Scientist: The target is alginate biosynthesis protein AlgA from Variovorax: MKPGEALSLQYHHKRAEHWVVVQGTAIVQIGDVEHKTLPGEYRYIPLKEKHRLTNIGQDELVLIEVQCGSYLGEDDIVRLVDTYGRV

The starting nanobody, numbered sequentially, is: QVQLVESGGGLVQPGGSLRLSCVASGFTLGDYFDNWFRQAPGKEREFVAGVLSDSGRTYYADSVKGRFTVSRDDAKNTVYLQMNSLKPEDTGVYYCKRHDLDTGEDLWGQGTQVTVSS

Predicted structure:
Amino acid sequence: MKPGEALSLQYHHKRAEHWVVVQGTAIVQIGDVEHKTLPGEYRYIPLKEKHRLTNIGQDELVLIEVQCGSYLGEDDIVRLVDTYGRV
Amino acid sequence: QVQLVESGGGLVQPGGSLRLSCVASGFTLGDYFDNWFRQAPGKEREFVAGVLSDSGRTYYADSVKGRFTVSRDDAKNTVYLQMNSLKPEDTGVYYCKRHDLDTGEDLWGQGTQVTVSS
């Protein structure tokens, strides 16, 4: 993930996630709270919890994601996006 | 087709202020992360500030925090960068970028020159 990039706000029905930052600085939103996360630090993302990864650093952000749950298919995603271009 | 056009750059003395504008033309579906980047001669392009369209949350590089303010005017489809207490180190070409939160695609403007010199 390059500087000035972010994921859509999303959650999963059947998996939790463990995120470990390897390089760069992450802003990790979990629920309504943002967490600044540095290399070697980690976040747990509970099942059905909204989350976002954002890079506002000057370096490429690299992290390891471990997915744990009853279903790990990439189609298990709900994106919280305004389809009319308004927030 | 969405296009981004920056304006408001110029020559200003140290300690001065400028306001940059980035007008997005065209129609954008979904949400986006709008950013300002800058590039000094002989240097890599660096992140300056950003604003999320869905939450309105703003972010700043450490070098500009407290001096610059990013904002959006949704009615005008415009992103602003208010630059205060300008320093010679702020000199460069300022680009606006729109990062699509659904597709992950980036759209870049052409840039506007900011020069801070006595």

All structures here come from modelling, and the effects on binding are predicted from them, not measured.

The first round makes Y32G and K97N in the binder. What happens?

Colleague: Y32 in CDR1 has no lasting contact, while K97 in CDR3 hydrogen-bonds to the backbone of target P3 and G4. Computed binding goes down sharply, and no reliable pose emerges. Asparagine may be too short to reach that loop, or glycine may loosen CDR1.

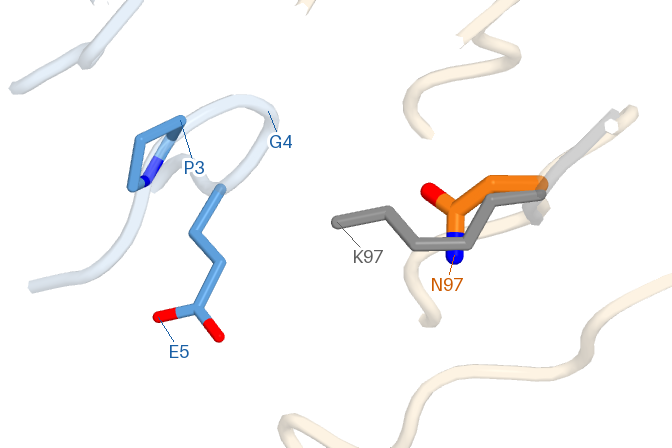
K97N is overlaid on the earlier pose, with the old side chain gray, the new one orange and target P3, G4 and E5 blue. Only one of the repeated predictions is pictured each time, with dashes for its possible hydrogen bonds; the text goes by what most predictions agree on, which may be fewer bonds.

Scientist: What about F33H with D54Q?

Colleague: F33 in CDR1 rests against target G4, E5, A6 and T54, and D54 in CDR2 forms a salt bridge with target R52. The predicted effect is strongly negative. The binder cannot be placed confidently, perhaps because it gives up both a nonpolar ring and a charge pair.

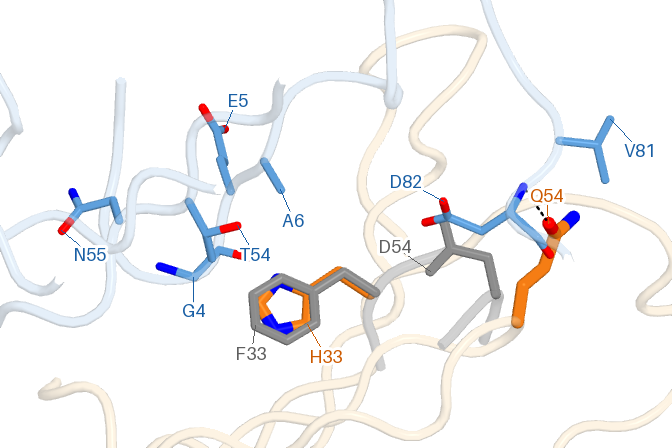
F33H and D54Q are shown with target G4, E5, A6, T54 and V81.

Scientist: And T28S with D102S?

Colleague: T28 in CDR1 has no regular partner, and D102 in CDR3 lies against target V81. Computed binding is essentially unchanged, so the start remains the running best. S28 also has no partner and S102 only grazes target D82, suggesting that neither original side chain is essential.

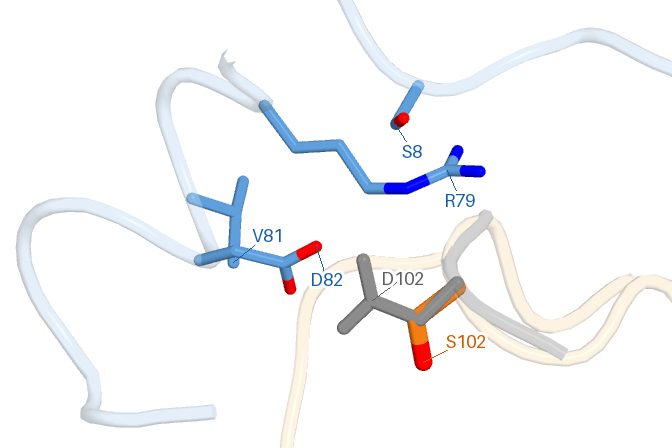
D102S appears with target S8, R79, V81 and D82.

Scientist: How do D54E and D102I fare?

Colleague: These replace the aspartates that meet target R52 and V81, respectively. The variant outperforms the start in silico and becomes the running best. E54 keeps the salt bridge and reaches target V81, I102 brushes target R79, and binder L101 gains contact with target L7. Glutamate's extra reach may help, though either edit could be responsible.

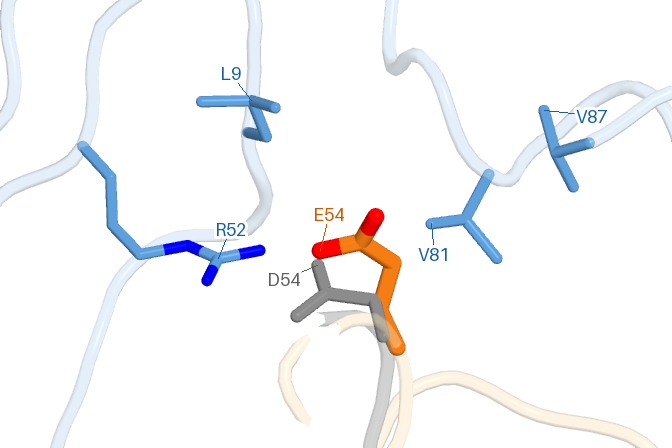
D54E is drawn with target L9, R52, V81 and V87.

Scientist: On that design, what do D31E and R57F do?

Colleague: D31 in CDR1 touches target V81, and R57 in CDR2 lies against target E34, forming a salt bridge. Computed binding goes down steeply. Both new residues keep those neighbours, but phenylalanine cannot pair with a charge, a plausible cost. Target V81 also trades binder E54 for I102, and binder L101 loses target L7.

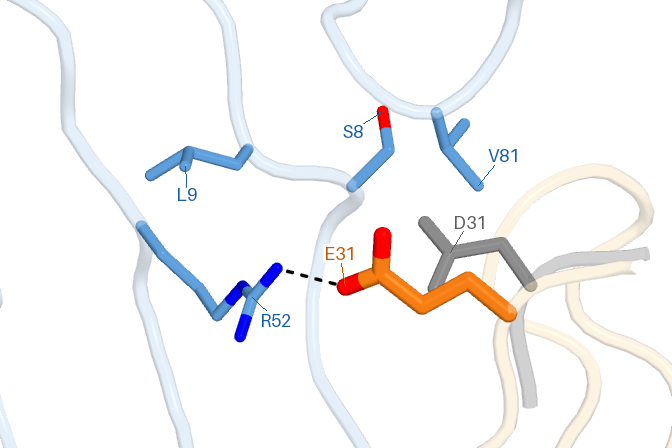
D31E is shown with target S8, L9, R52 and V81.

Scientist: What follows from N35T with H99I?

Colleague: N35 hydrogen-bonds to the backbone of target G4, and H99 sits against target E5. The pair underperforms badly in silico, with no dependable pose. These beta-branched replacements may fit poorly where the target loop presents its polar backbone.

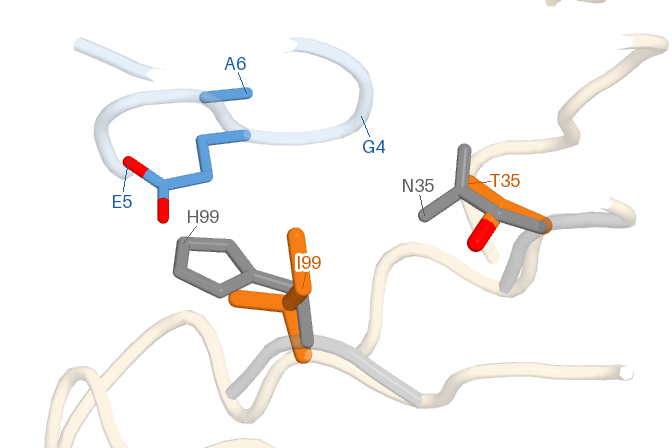
N35T and H99I are overlaid on the earlier pose beside target G4, E5 and A6.

Scientist: And E54L with L101T?

Colleague: E54 pairs with target R52 and touches V81, while L101 lies along target A6, L7 and S8. The predicted effect is positive, and both edits join the running best. L54 nestles against target V81 and Y84, a plausible home for a hydrophobic side chain. T101 keeps leucine's neighbours and restores a backbone hydrogen bond to target S8 that the starting design had.

Binder D31 now takes over the salt bridge to target R52 and bonds to the backbone of target L9. Binder H99 regains target A6, although binder L29 loses target Y84. The benefit may come from this whole rearrangement.

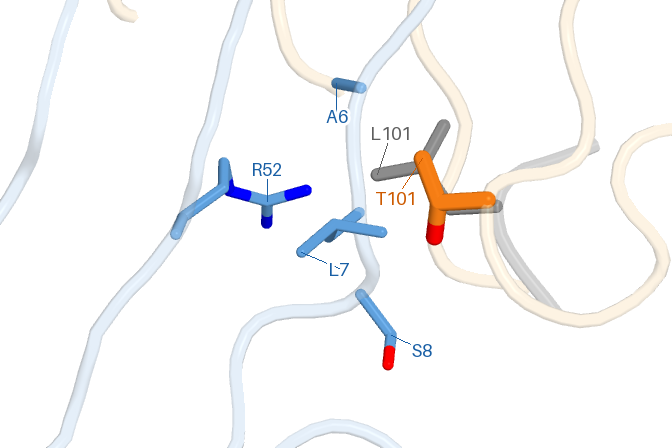
L101T appears with target A6, L7, S8 and R52.

Scientist: What does a round with F33L and L52F give?

Colleague: F33 now spans target G4, E5, A6, T54 and I56, and binder L52 leans on target R52. Computed binding goes down. L33 holds only target G4 and E5, while F52 spreads onto target A6 and T54, and binder D31 loses its bond to target L9. A ring at 52 apparently does not make up for losing the one at 33.

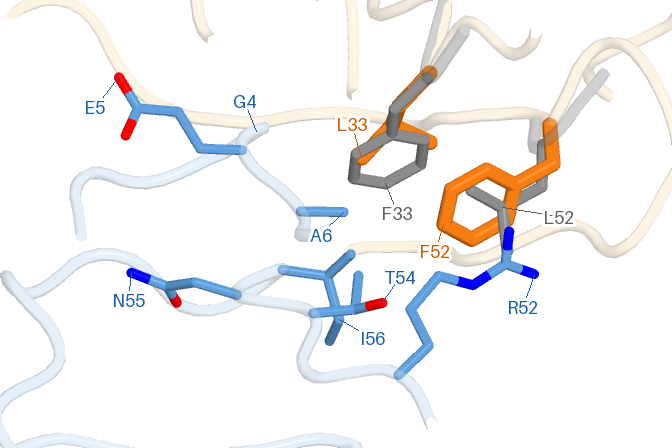
F33L and L52F are drawn with target G4, E5, A6, R52, T54 and I56.

Scientist: How about T101L and I102D, which restore the original residues?

Colleague: T101 runs along target A6 to S8, and I102 rests on target R79. The variant underperforms the running best by a wide margin in silico. D102 gains a salt bridge to target R79, but L101 lacks the backbone bond to target S8, and binder D31 loses its links to target L9 and R52. The new charge pair seems insufficient to replace that network.

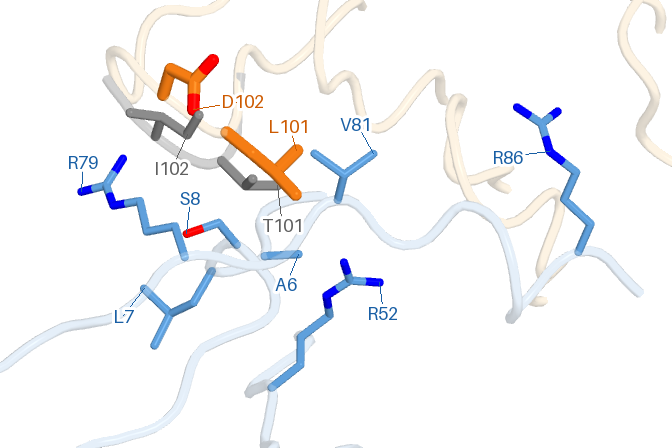
T101L and I102D are shown with target A6, L7, S8, R52 and R79.

Scientist: What about F33K with H99F?

Colleague: F33 covers target G4 to A6, T54 and I56. H99 touches target E5 and A6, bonding to the latter's backbone. The predicted effect is heavily negative, and no convincing pose forms. Burying lysine's charge is probably costly, and phenylalanine cannot supply histidine's hydrogen bond.

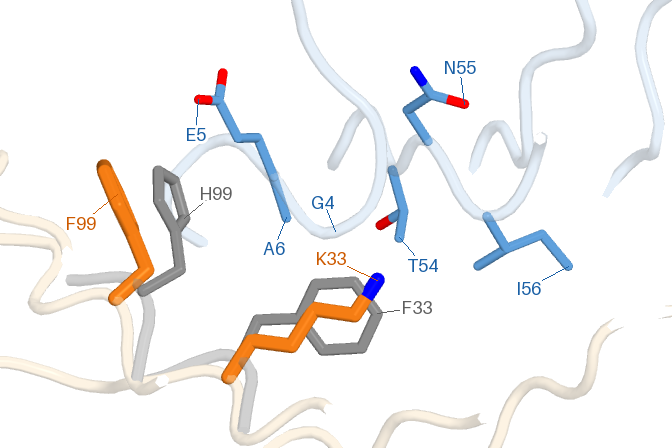
F33K and H99F are overlaid on the earlier pose near target G4, E5, A6, T54 and I56.

Scientist: And Y59H with K97A?

Colleague: Y59 in CDR2 hydrogen-bonds to target E34 and touches I56, while K97 bonds to the backbone of target G4. Computed binding goes far down, leaving the binder's placement uncertain. Shortening both side chains may release separate anchors at once.

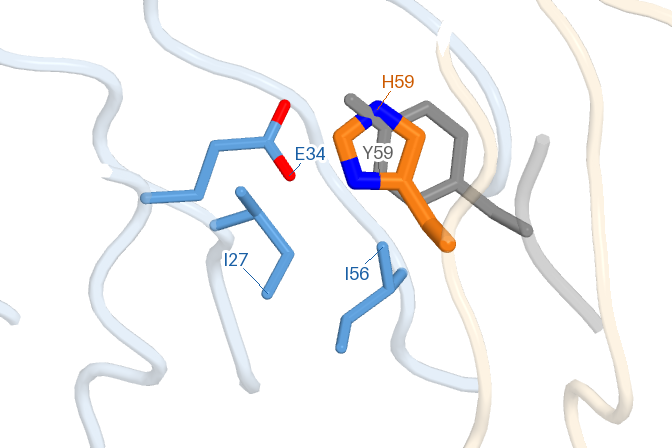
Y59H appears with target I27, E34 and I56.

Scientist: What happens with F33V and T101S?

Colleague: F33 links the target's G4 loop to its T54 and I56, and T101 follows target A6 to S8. This design greatly underperforms in silico. S101 keeps the backbone bond to target S8 and adds a bond to A6, but V33 reaches only target A6. Binder K97 and H99 also lose their hydrogen bonds to the loop, so the missing ring is the likelier cause.

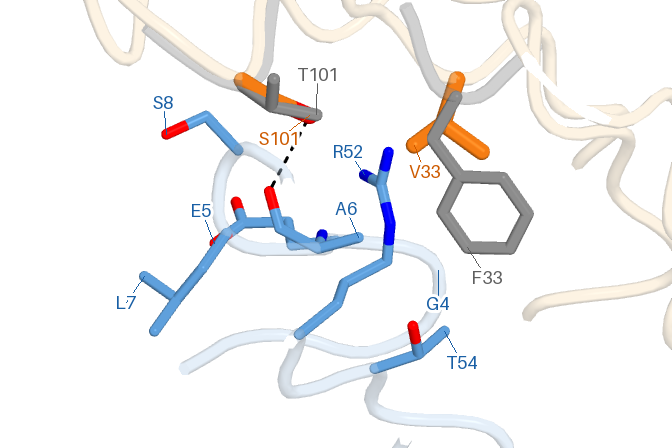
F33V and T101S are drawn with target G4 through S8, R52 and T54.

Scientist: How do L54I and R57G compare with the running best?

Colleague: L54 contacts target V81 and Y84. R57 pairs with target E34 and bonds to the backbone of target D32. The predicted effect is large and negative. I54 retains only target V81, G57 has no stable contact, and binder D31 loses its bond to target L9. Removing arginine may dominate, though isoleucine's different branching could contribute.

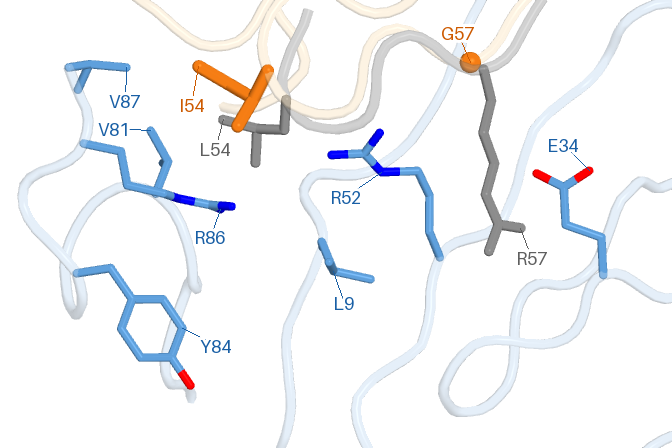
L54I and R57G are shown with target L9, E34, R52, V81 and Y84.

Scientist: And N35Y with R57S?

Colleague: N35 holds target G4, and R57 holds target D32 and E34. Computed binding goes down severely, without a trustworthy pose. Tyrosine may crowd the loop, while serine lacks arginine's reach and charge.

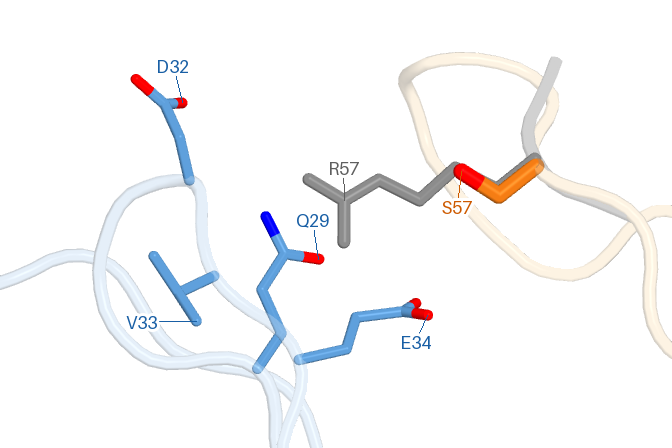
R57S is overlaid on the earlier pose beside target Q29, D32, V33 and E34.

Scientist: What of H99R with T101Y?

Colleague: Together, H99 and T101 line target E5 to S8 and bond to its backbone. In silico, the variant underperforms by a long way. No clear pose emerges, possibly because the larger side chains keep CDR3 from approaching closely.

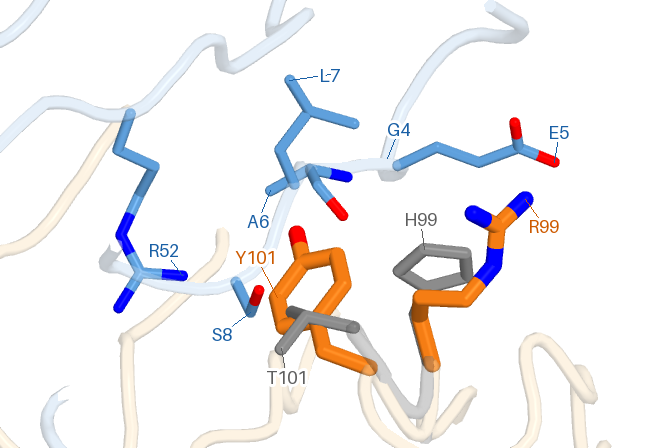
H99R and T101Y are overlaid on the earlier pose with target G4 through S8 and R52.

Scientist: And F33Y with L52R?

Colleague: F33 sits among target G4 to A6, T54 and I56, and binder L52 touches target R52. The predicted effect is very negative, with the pose unresolved. The new arginine may repel the target's, and tyrosine's hydroxyl may find no room.

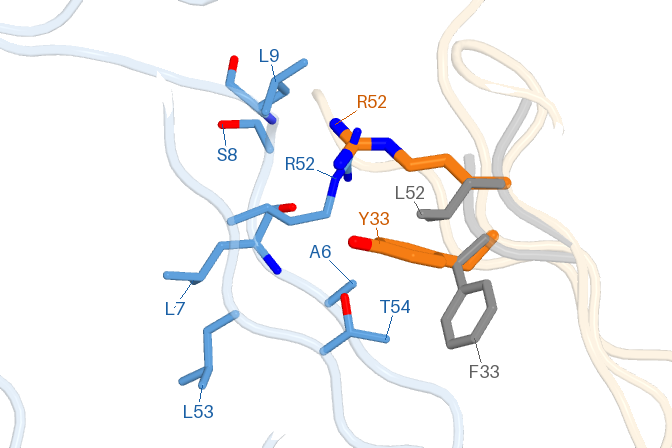
F33Y and L52R are overlaid on the earlier pose near target A6, S8, R52 and T54.

Scientist: Which design is best overall?

Colleague: The one carrying D54L, L101T and D102I, which outperforms the start in silico and has a confidently modelled interface: QVQLVESGGGLVQPGGSLRLSCVASGFTLGDYFDNWFRQAPGKEREFVAGVLSLSGRTYYADSVKGRFTVSRDDAKNTVYLQMNSLKPEDTGVYYCKRHDTITGEDLWGQGTQVTVSS

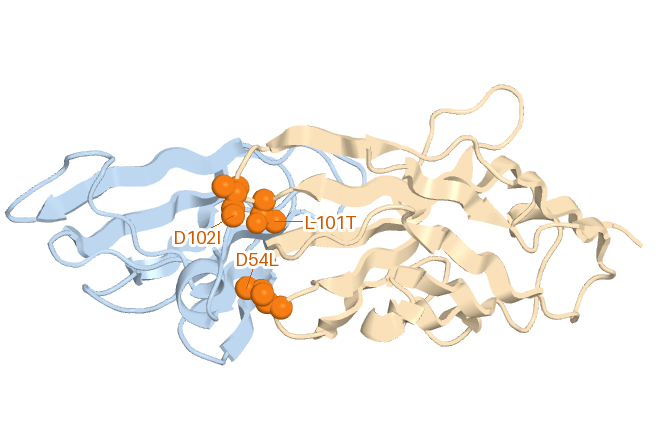
The final complex shows the target in pale blue and the binder in pale orange, with side chains changed from the start as orange spheres.

Scientist: So what does this target want from a binder?

Colleague: The edits come in pairs, so individual preferences are inferences. The predictions favor a close fit to the target's P3 to L9 loop, with binder F33 as a nonpolar ring and N35, K97 and H99 as hydrogen-bonding partners for its backbone. Compact T101 lies alongside, and the unedited framework residues F37 and F47 add packing.

Around that core, they favor binder R57 and Y59 at target E34, acidic D31 and aliphatic L52 at target R52, hydrophobic L54 at target V81 and Y84, and I102 beside target R79. They disfavor shrinking binder F33 or making it polar, crowding the loop from binder positions 35, 99 or 101, and removing the long, positive side chains at 57 and 97.